# Fitting a helical minibinder to A7UA95

The target is the protein with UniProt accession A7UA95, or possibly one domain of it: ASLSLLSISDLVPDLQFIFFWMSNAIEILYFIQQKSPAYMQTIELMDDKAGSKESLLSATISANEEAMTILEEVIMYTFQQCVYYITKTLYVVLPGLLDCNPFGTEPSSEQCRRAAGVCVCAVCVMPEAVRRVVSVFQTTSDLLQQYQVHSEIQSQMFAYLFFFTNVSLFNQLIDKGPARGWFQRSRVLQIQASVKILLDWAKGAGHNHLAQKFFAKFCSTVTILASPPQQLSQMSWKALCAEHPSLKPVQLHRILTQYQLMAELGPLPIWQPSSEDEAYIYRTVDLLESFENH

The starting design is an 85-residue minibinder with three helices: DTSEELRQKIYELLKEAMKLMLEAKRLAREGNLEEAFELLKRAIELMTEALDIARELGDPYLIELAEKLLEMVEKLIELLKRELS

The target site is largely helical. It offers aromatic rings (F17, F20, W21, F31, Y77), small alanines (A59, A63, A67), branched side chains (I28, L56, I70, V74) and acids (E27, E66, E73).

All structures and binding outcomes here are computed rather than measured. Each step edits the running best binder, and residues belong to the binder unless marked as the target's.

## The surfaces of helices 1 and 3

Step 1 makes K19R on helix 1. The starting design has no reliable placement on the target, so K19 has no known partner. Predicted binding with K19R stays just as poor. The edit keeps the positive charge, the placement remains uncertain, and the start stays the running best.

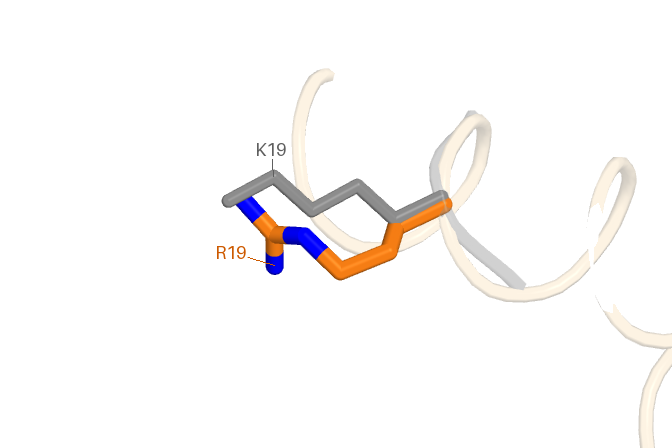
K19R, with the old binder overlaid on the new pose, the old side chain gray and the new one orange; target residues, blue in other close-ups, are too distant to draw. In every panel, a dashed line is a polar contact in that particular model; the description keeps to bonds found in a majority of the models.

Step 2 replaces two lysines of unknown contacts with hydrophobic residues: K25I on helix 1 and K68L on helix 3. Under these edits, the interface is expected to become neither stronger nor weaker. The added nonpolar surface does not settle the binder, and neither edit is kept.

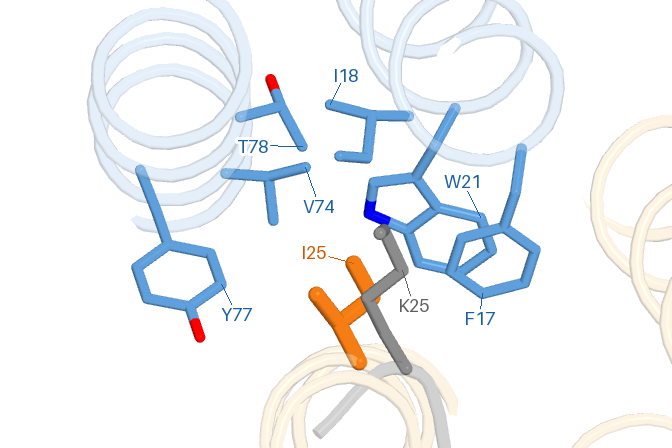
K25I near target F17, W21, V74 and Y77.

Step 3 makes Y61L at the start of helix 3, removing a ring with no established partner. It seems from the prediction that this variant binds about as poorly as the running best. There are no trustworthy contacts to interpret, and Y61 stays.

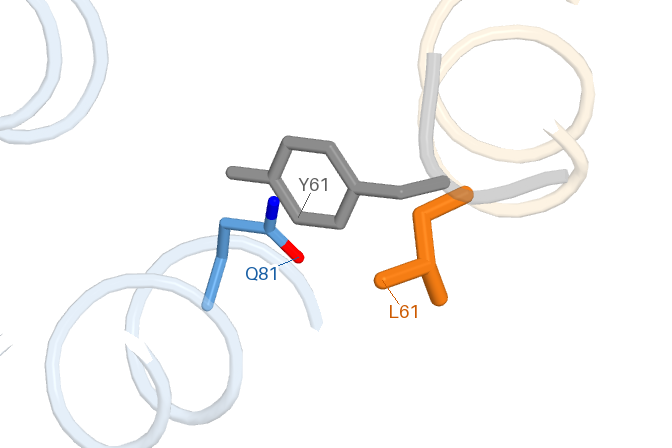
Y61L near target Q81, with the old binder overlaid on the new pose.

Step 4 makes Y11R and K25Y, at helix 1 positions whose partners are unresolved. The computed verdict is a slight gain. The binder still has no dependable position, so contacts cannot explain the change. Both edits carry forward.

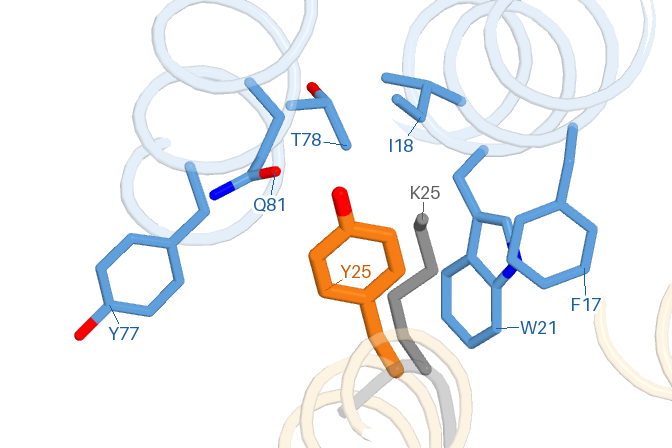
K25Y among target W21, Y77, T78 and Q81.

Step 5 pairs K15I on helix 1 with M72A on helix 3, removing a charge and shortening a side chain, neither with a known partner. As modelled, this variant may well bind less tightly than the running best. Its placement is too uncertain to say why, and both edits are dropped.

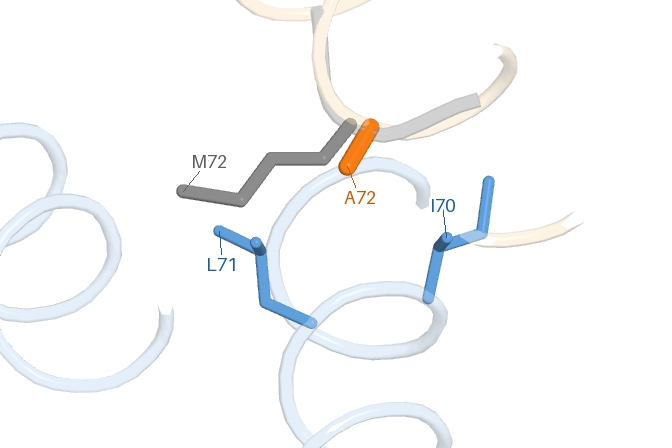
M72A near target I70 and L71, with the old binder overlaid on the new pose.

Step 6 adds a charge to helix 1 with Q8K and a ring to helix 3 with L65F. What the old residues touch is unknown. My read of the prediction is a probable loss in affinity. No reliable structure shows the cause, and neither edit stays.

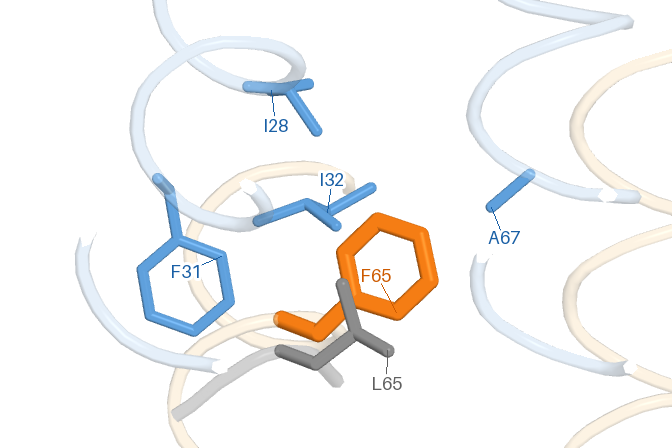
L65F among target I28, F31, I32 and A67.

Step 7 combines K19R, Y61L and L65F, again with no firm starting contacts. Predicted binding worsens, and the set is discarded. L65F appears in both this step and the previous one, so its bulk may be unwelcome, but it is never tested alone.

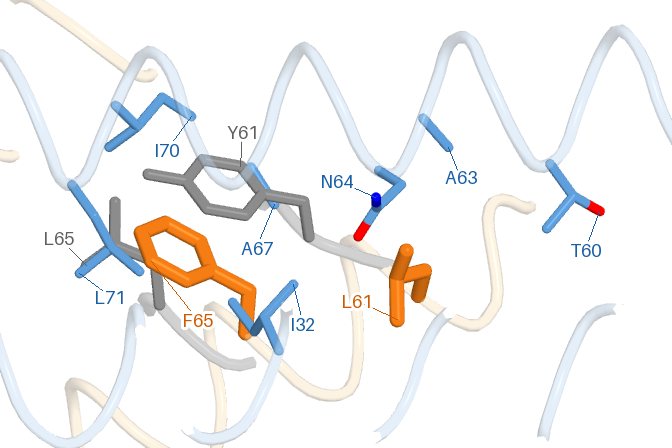
Y61L and L65F near target I32, N64, A67 and I70, with the old binder overlaid on the new pose.

Step 8 makes R7L and Y25I, putting aliphatic side chains at two helix 1 positions with no assigned partners. Under this pair, the modelled interface keeps about the same strength. The binder's position remains unclear, and the step 4 design stays the running best.

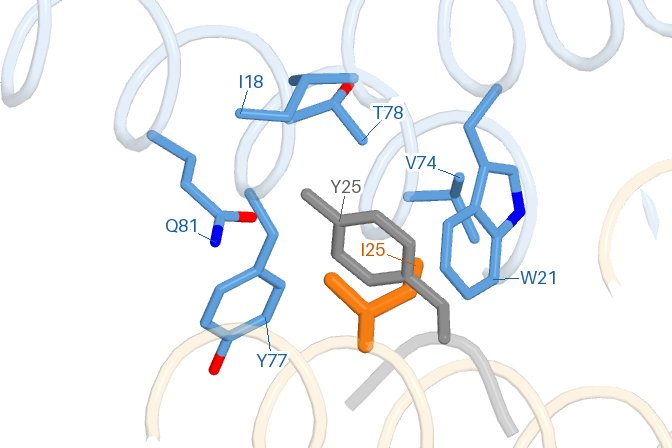
Y25I beside target W21, V74, Y77 and T78.

## The two ends of helix 3

Step 9 makes K75R and L79R toward the end of helix 3, where neither old residue has a defined contact. This variant seems, in the prediction, to bind more strongly than the running best.

The binder now has a credible placement. R75 forms a hydrogen bond with target N24 and a salt bridge with target E27, while R79 lies against target F17 and F20. Arginine's flat, charged tip can pair with acids or rest on aromatic rings, which plausibly suits this mixed patch. Both edits carry forward, and their shares of the gain are unknown.

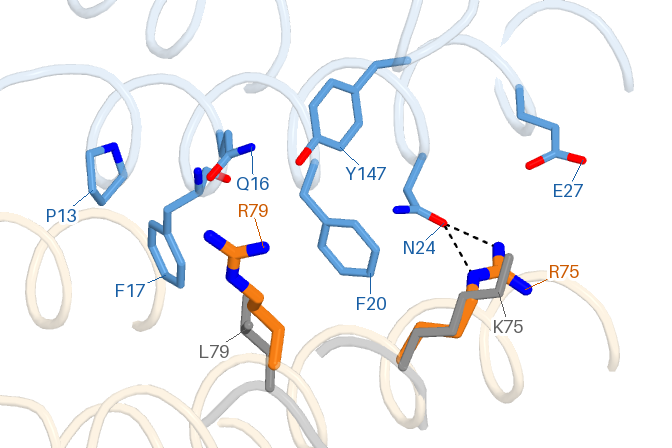
L79R and K75R with target F17, F20, N24 and E27.

Step 10 makes Y61M and R79I. Y61 sits against target F31, K35 and N64, hydrogen bonding to the last, and R79 covers target F17 and F20. The computed verdict is a large loss.

The binder no longer settles in a clear position. Methionine lacks tyrosine's ring and hydroxyl, and isoleucine lacks arginine's reach and charge, so either edit could remove an anchor. Both are discarded.

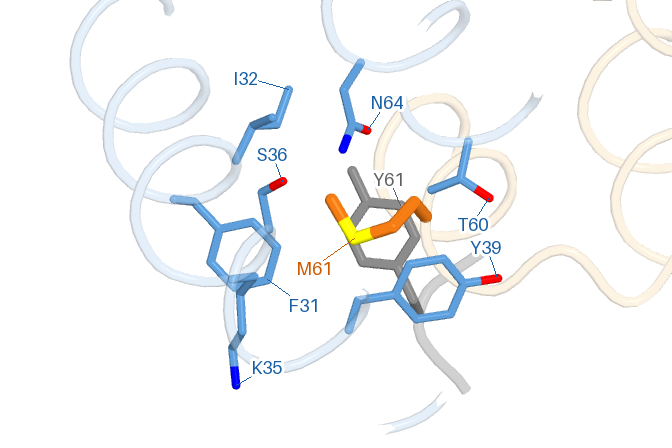
Y61M among target F31, K35, Y39 and N64.

## Along helix 1 and across to position 64

Step 11 makes Q8K and R11L on helix 1, plus E64R on helix 3. Q8 has no lasting contact, R11 only grazes target A59 and A63, and E64 rests on target F31. As modelled, this variant may well bind far more tightly than the running best.

K8 hydrogen bonds to target S55 and lies along target L56 and A59. L11 fits against target A59, T60 and A63, a patch of small side chains that probably suits leucine better than charged arginine. R64 still meets target F31.

Elsewhere, E4 reaches target L56, K15 meets target A63 and K19 forms a salt bridge with target E66. L22, R26 and L40 lose their respective contacts with target V74, Y77 and W21. The binder appears to reseat itself, and all three edits carry forward.

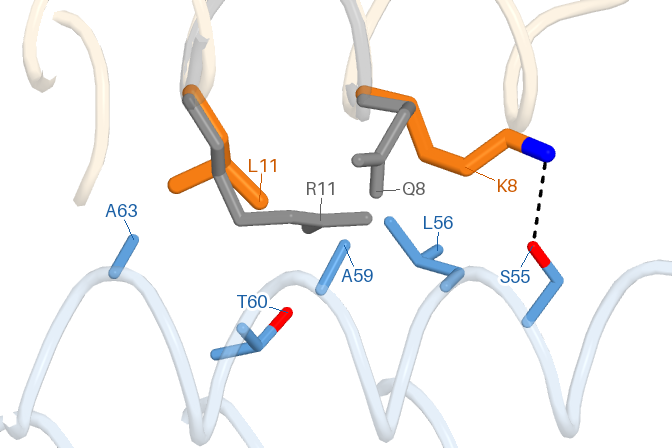
R11L and Q8K with target S55, L56, A59, T60 and A63, with the old binder overlaid on the new pose.

Step 12 makes M18L, K19R and Y25L on helix 1. M18 touches target I70 and L71, and K19 pairs with target E66. Y25 lies against target W21, Y77 and T78, with hydrogen bonds to target Q81 and the backbone of target Y77 and T78. I read the prediction as probably a slight gain in affinity.

L18 now meets target A67 and I70, and R19 keeps the salt bridge. L25 gives up the hydrogen bonds but retains the packing and adds target V74, while K68 picks up target I28. Nonpolar fit may make up for the lost polar bonds, though no single edit can take the credit. All three are kept.

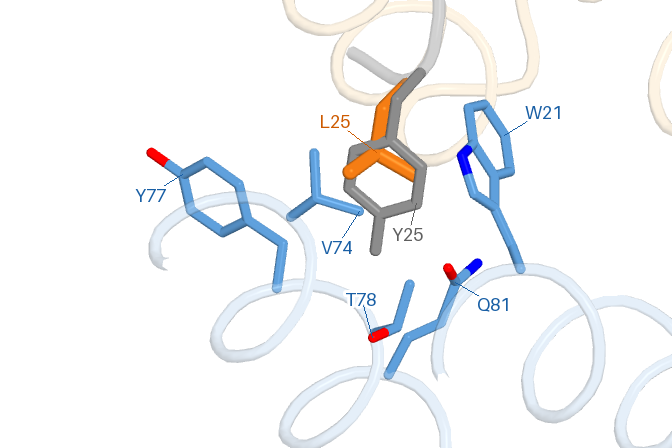
Y25L among target W21, V74, Y77, T78 and Q81.

## The middle of helix 3 and the neighbouring helices

Step 13 makes F37E on helix 2 and R75K on helix 3. F37 has no regular partner on the target, and R75 by now leans on target F20. Predicted binding holds.

E37 stays out of the interface and K75 keeps the contact with target F20, suggesting that either long basic side chain serves. R26 and R29 gain hydrogen bonds to target Y77 and Q81, while L25 loses target Y77 and Y61 loses its bond to target N64. The running best is unchanged.

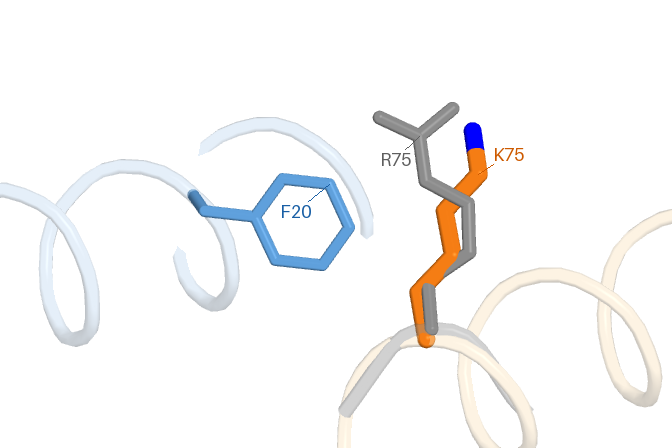
R75K beside target F20.

Step 14 makes R64E, M72A and R75K on helix 3. R64 touches target F31, M72 spans target N24 and I28, and R75 meets target F20. Under these edits, the interface is predicted to become neither stronger nor weaker.

E64 and K75 keep their aromatic partners. A72 reaches only target N24, and K68 also loses target I28. Possibly in compensation, E4 gains hydrogen bonds to target S52 and the backbone of target K53, and L18 meets target L71. The tolerated reversal at position 64 hints that the helix 1 edits matter more in step 11. Nothing is carried forward.

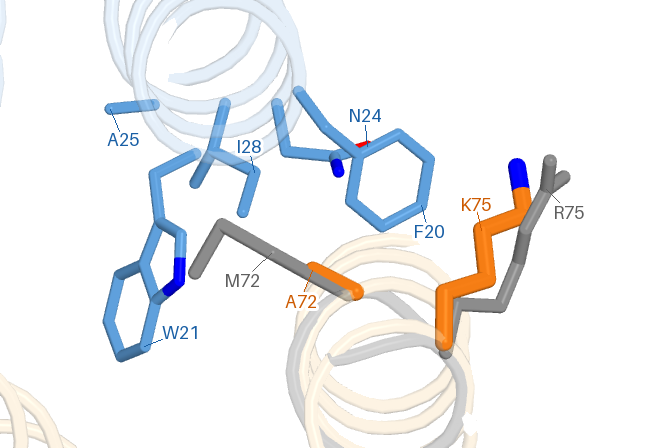
M72A and R75K near target F20, W21, N24 and I28.

Step 15 makes L69W in the middle of helix 3, where leucine rests on target I28. Taken alone, this edit is predicted to leave the design binding far less tightly than the running best.

W69 touches target I28, A67, I70 and L71, but on helix 1, K8 loses target A59 and L11 loses target A63. E4 trades packing for a hydrogen bond at target S52, while K8 and K15 gain packing on target S55 and S62. The bulky ring probably acts as a wedge, disturbing the wider fit even as it collects neighbours. L69 stays.

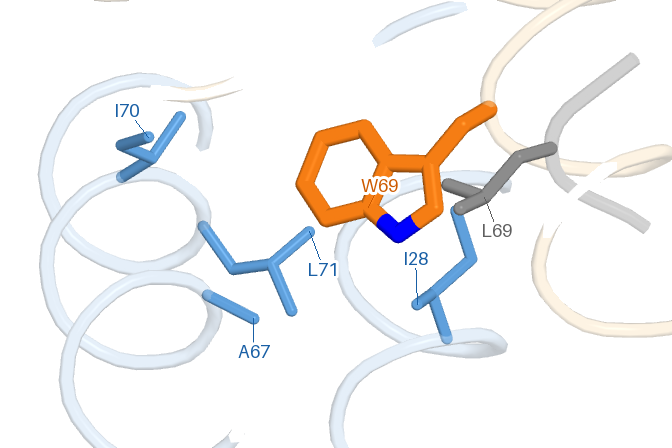
L69W among target I28, A67, I70 and L71.

Step 16 makes K15I, L25I and M72A. K15 touches target A63 and forms a salt bridge with target E66. L25 sits among target W21, V74, Y77 and T78, and M72 meets target N24 and I28. The computed verdict is roughly neutral.

I15 swaps the salt bridge for packing along target A63, E66 and A67. I25 meets target F17, W21 and Y77, and A72 keeps only target N24. Contacts gained at E4, L18 and L22 may offset those lost at K8, L11 and Y61. K15I and M72A give a predicted loss in step 5, so their effect seems to depend on the surrounding design. None of these edits is kept.

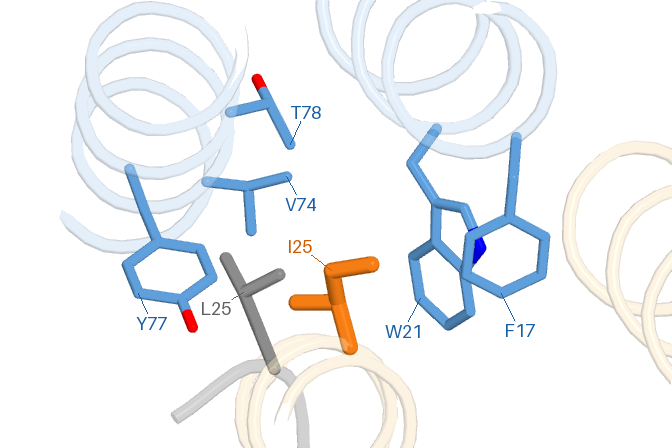
L25I among target F17, W21, V74, Y77 and T78.

## The whole interface

The best design overall comes from step 12 and differs from the start by Q8K, Y11L, M18L, K19R, K25L, E64R, K75R and L79R. It is predicted to bind far better than the start, with moderate confidence in the modelled interface.

Its sequence is: DTSEELRKKILELLKEALRLMLEALRLAREGNLEEAFELLKRAIELMTEALDIARELGDPYLIRLAEKLLEMVERLIERLKRELS

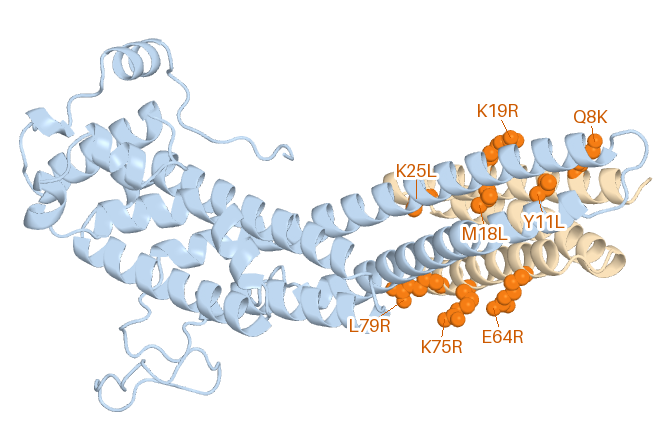
The final complex, with the target pale blue, the binder pale orange and side chains that differ from the start shown as orange spheres.

The predictions favor an interface carried by helices 1 and 3. On helix 1, that means medium-sized nonpolar side chains: L11 over target A59 and A63, L18 against target I70, and L25 between target W21 and Y77. Basic residues flank them, with K8 reaching target S55, K15 and R19 pairing with target E66, and R26 with target E73.

On helix 3, they favor keeping Y61 near target F31 and N64 together with R79 on target F17, and leucine at position 69 against target I28. Position 75 appears to accept arginine or lysine, position 64 either charge, and position 72 alanine once the binder is well seated. They argue most strongly against tryptophan at 69 and the combined loss of Y61 and R79, and more tentatively against phenylalanine at 65.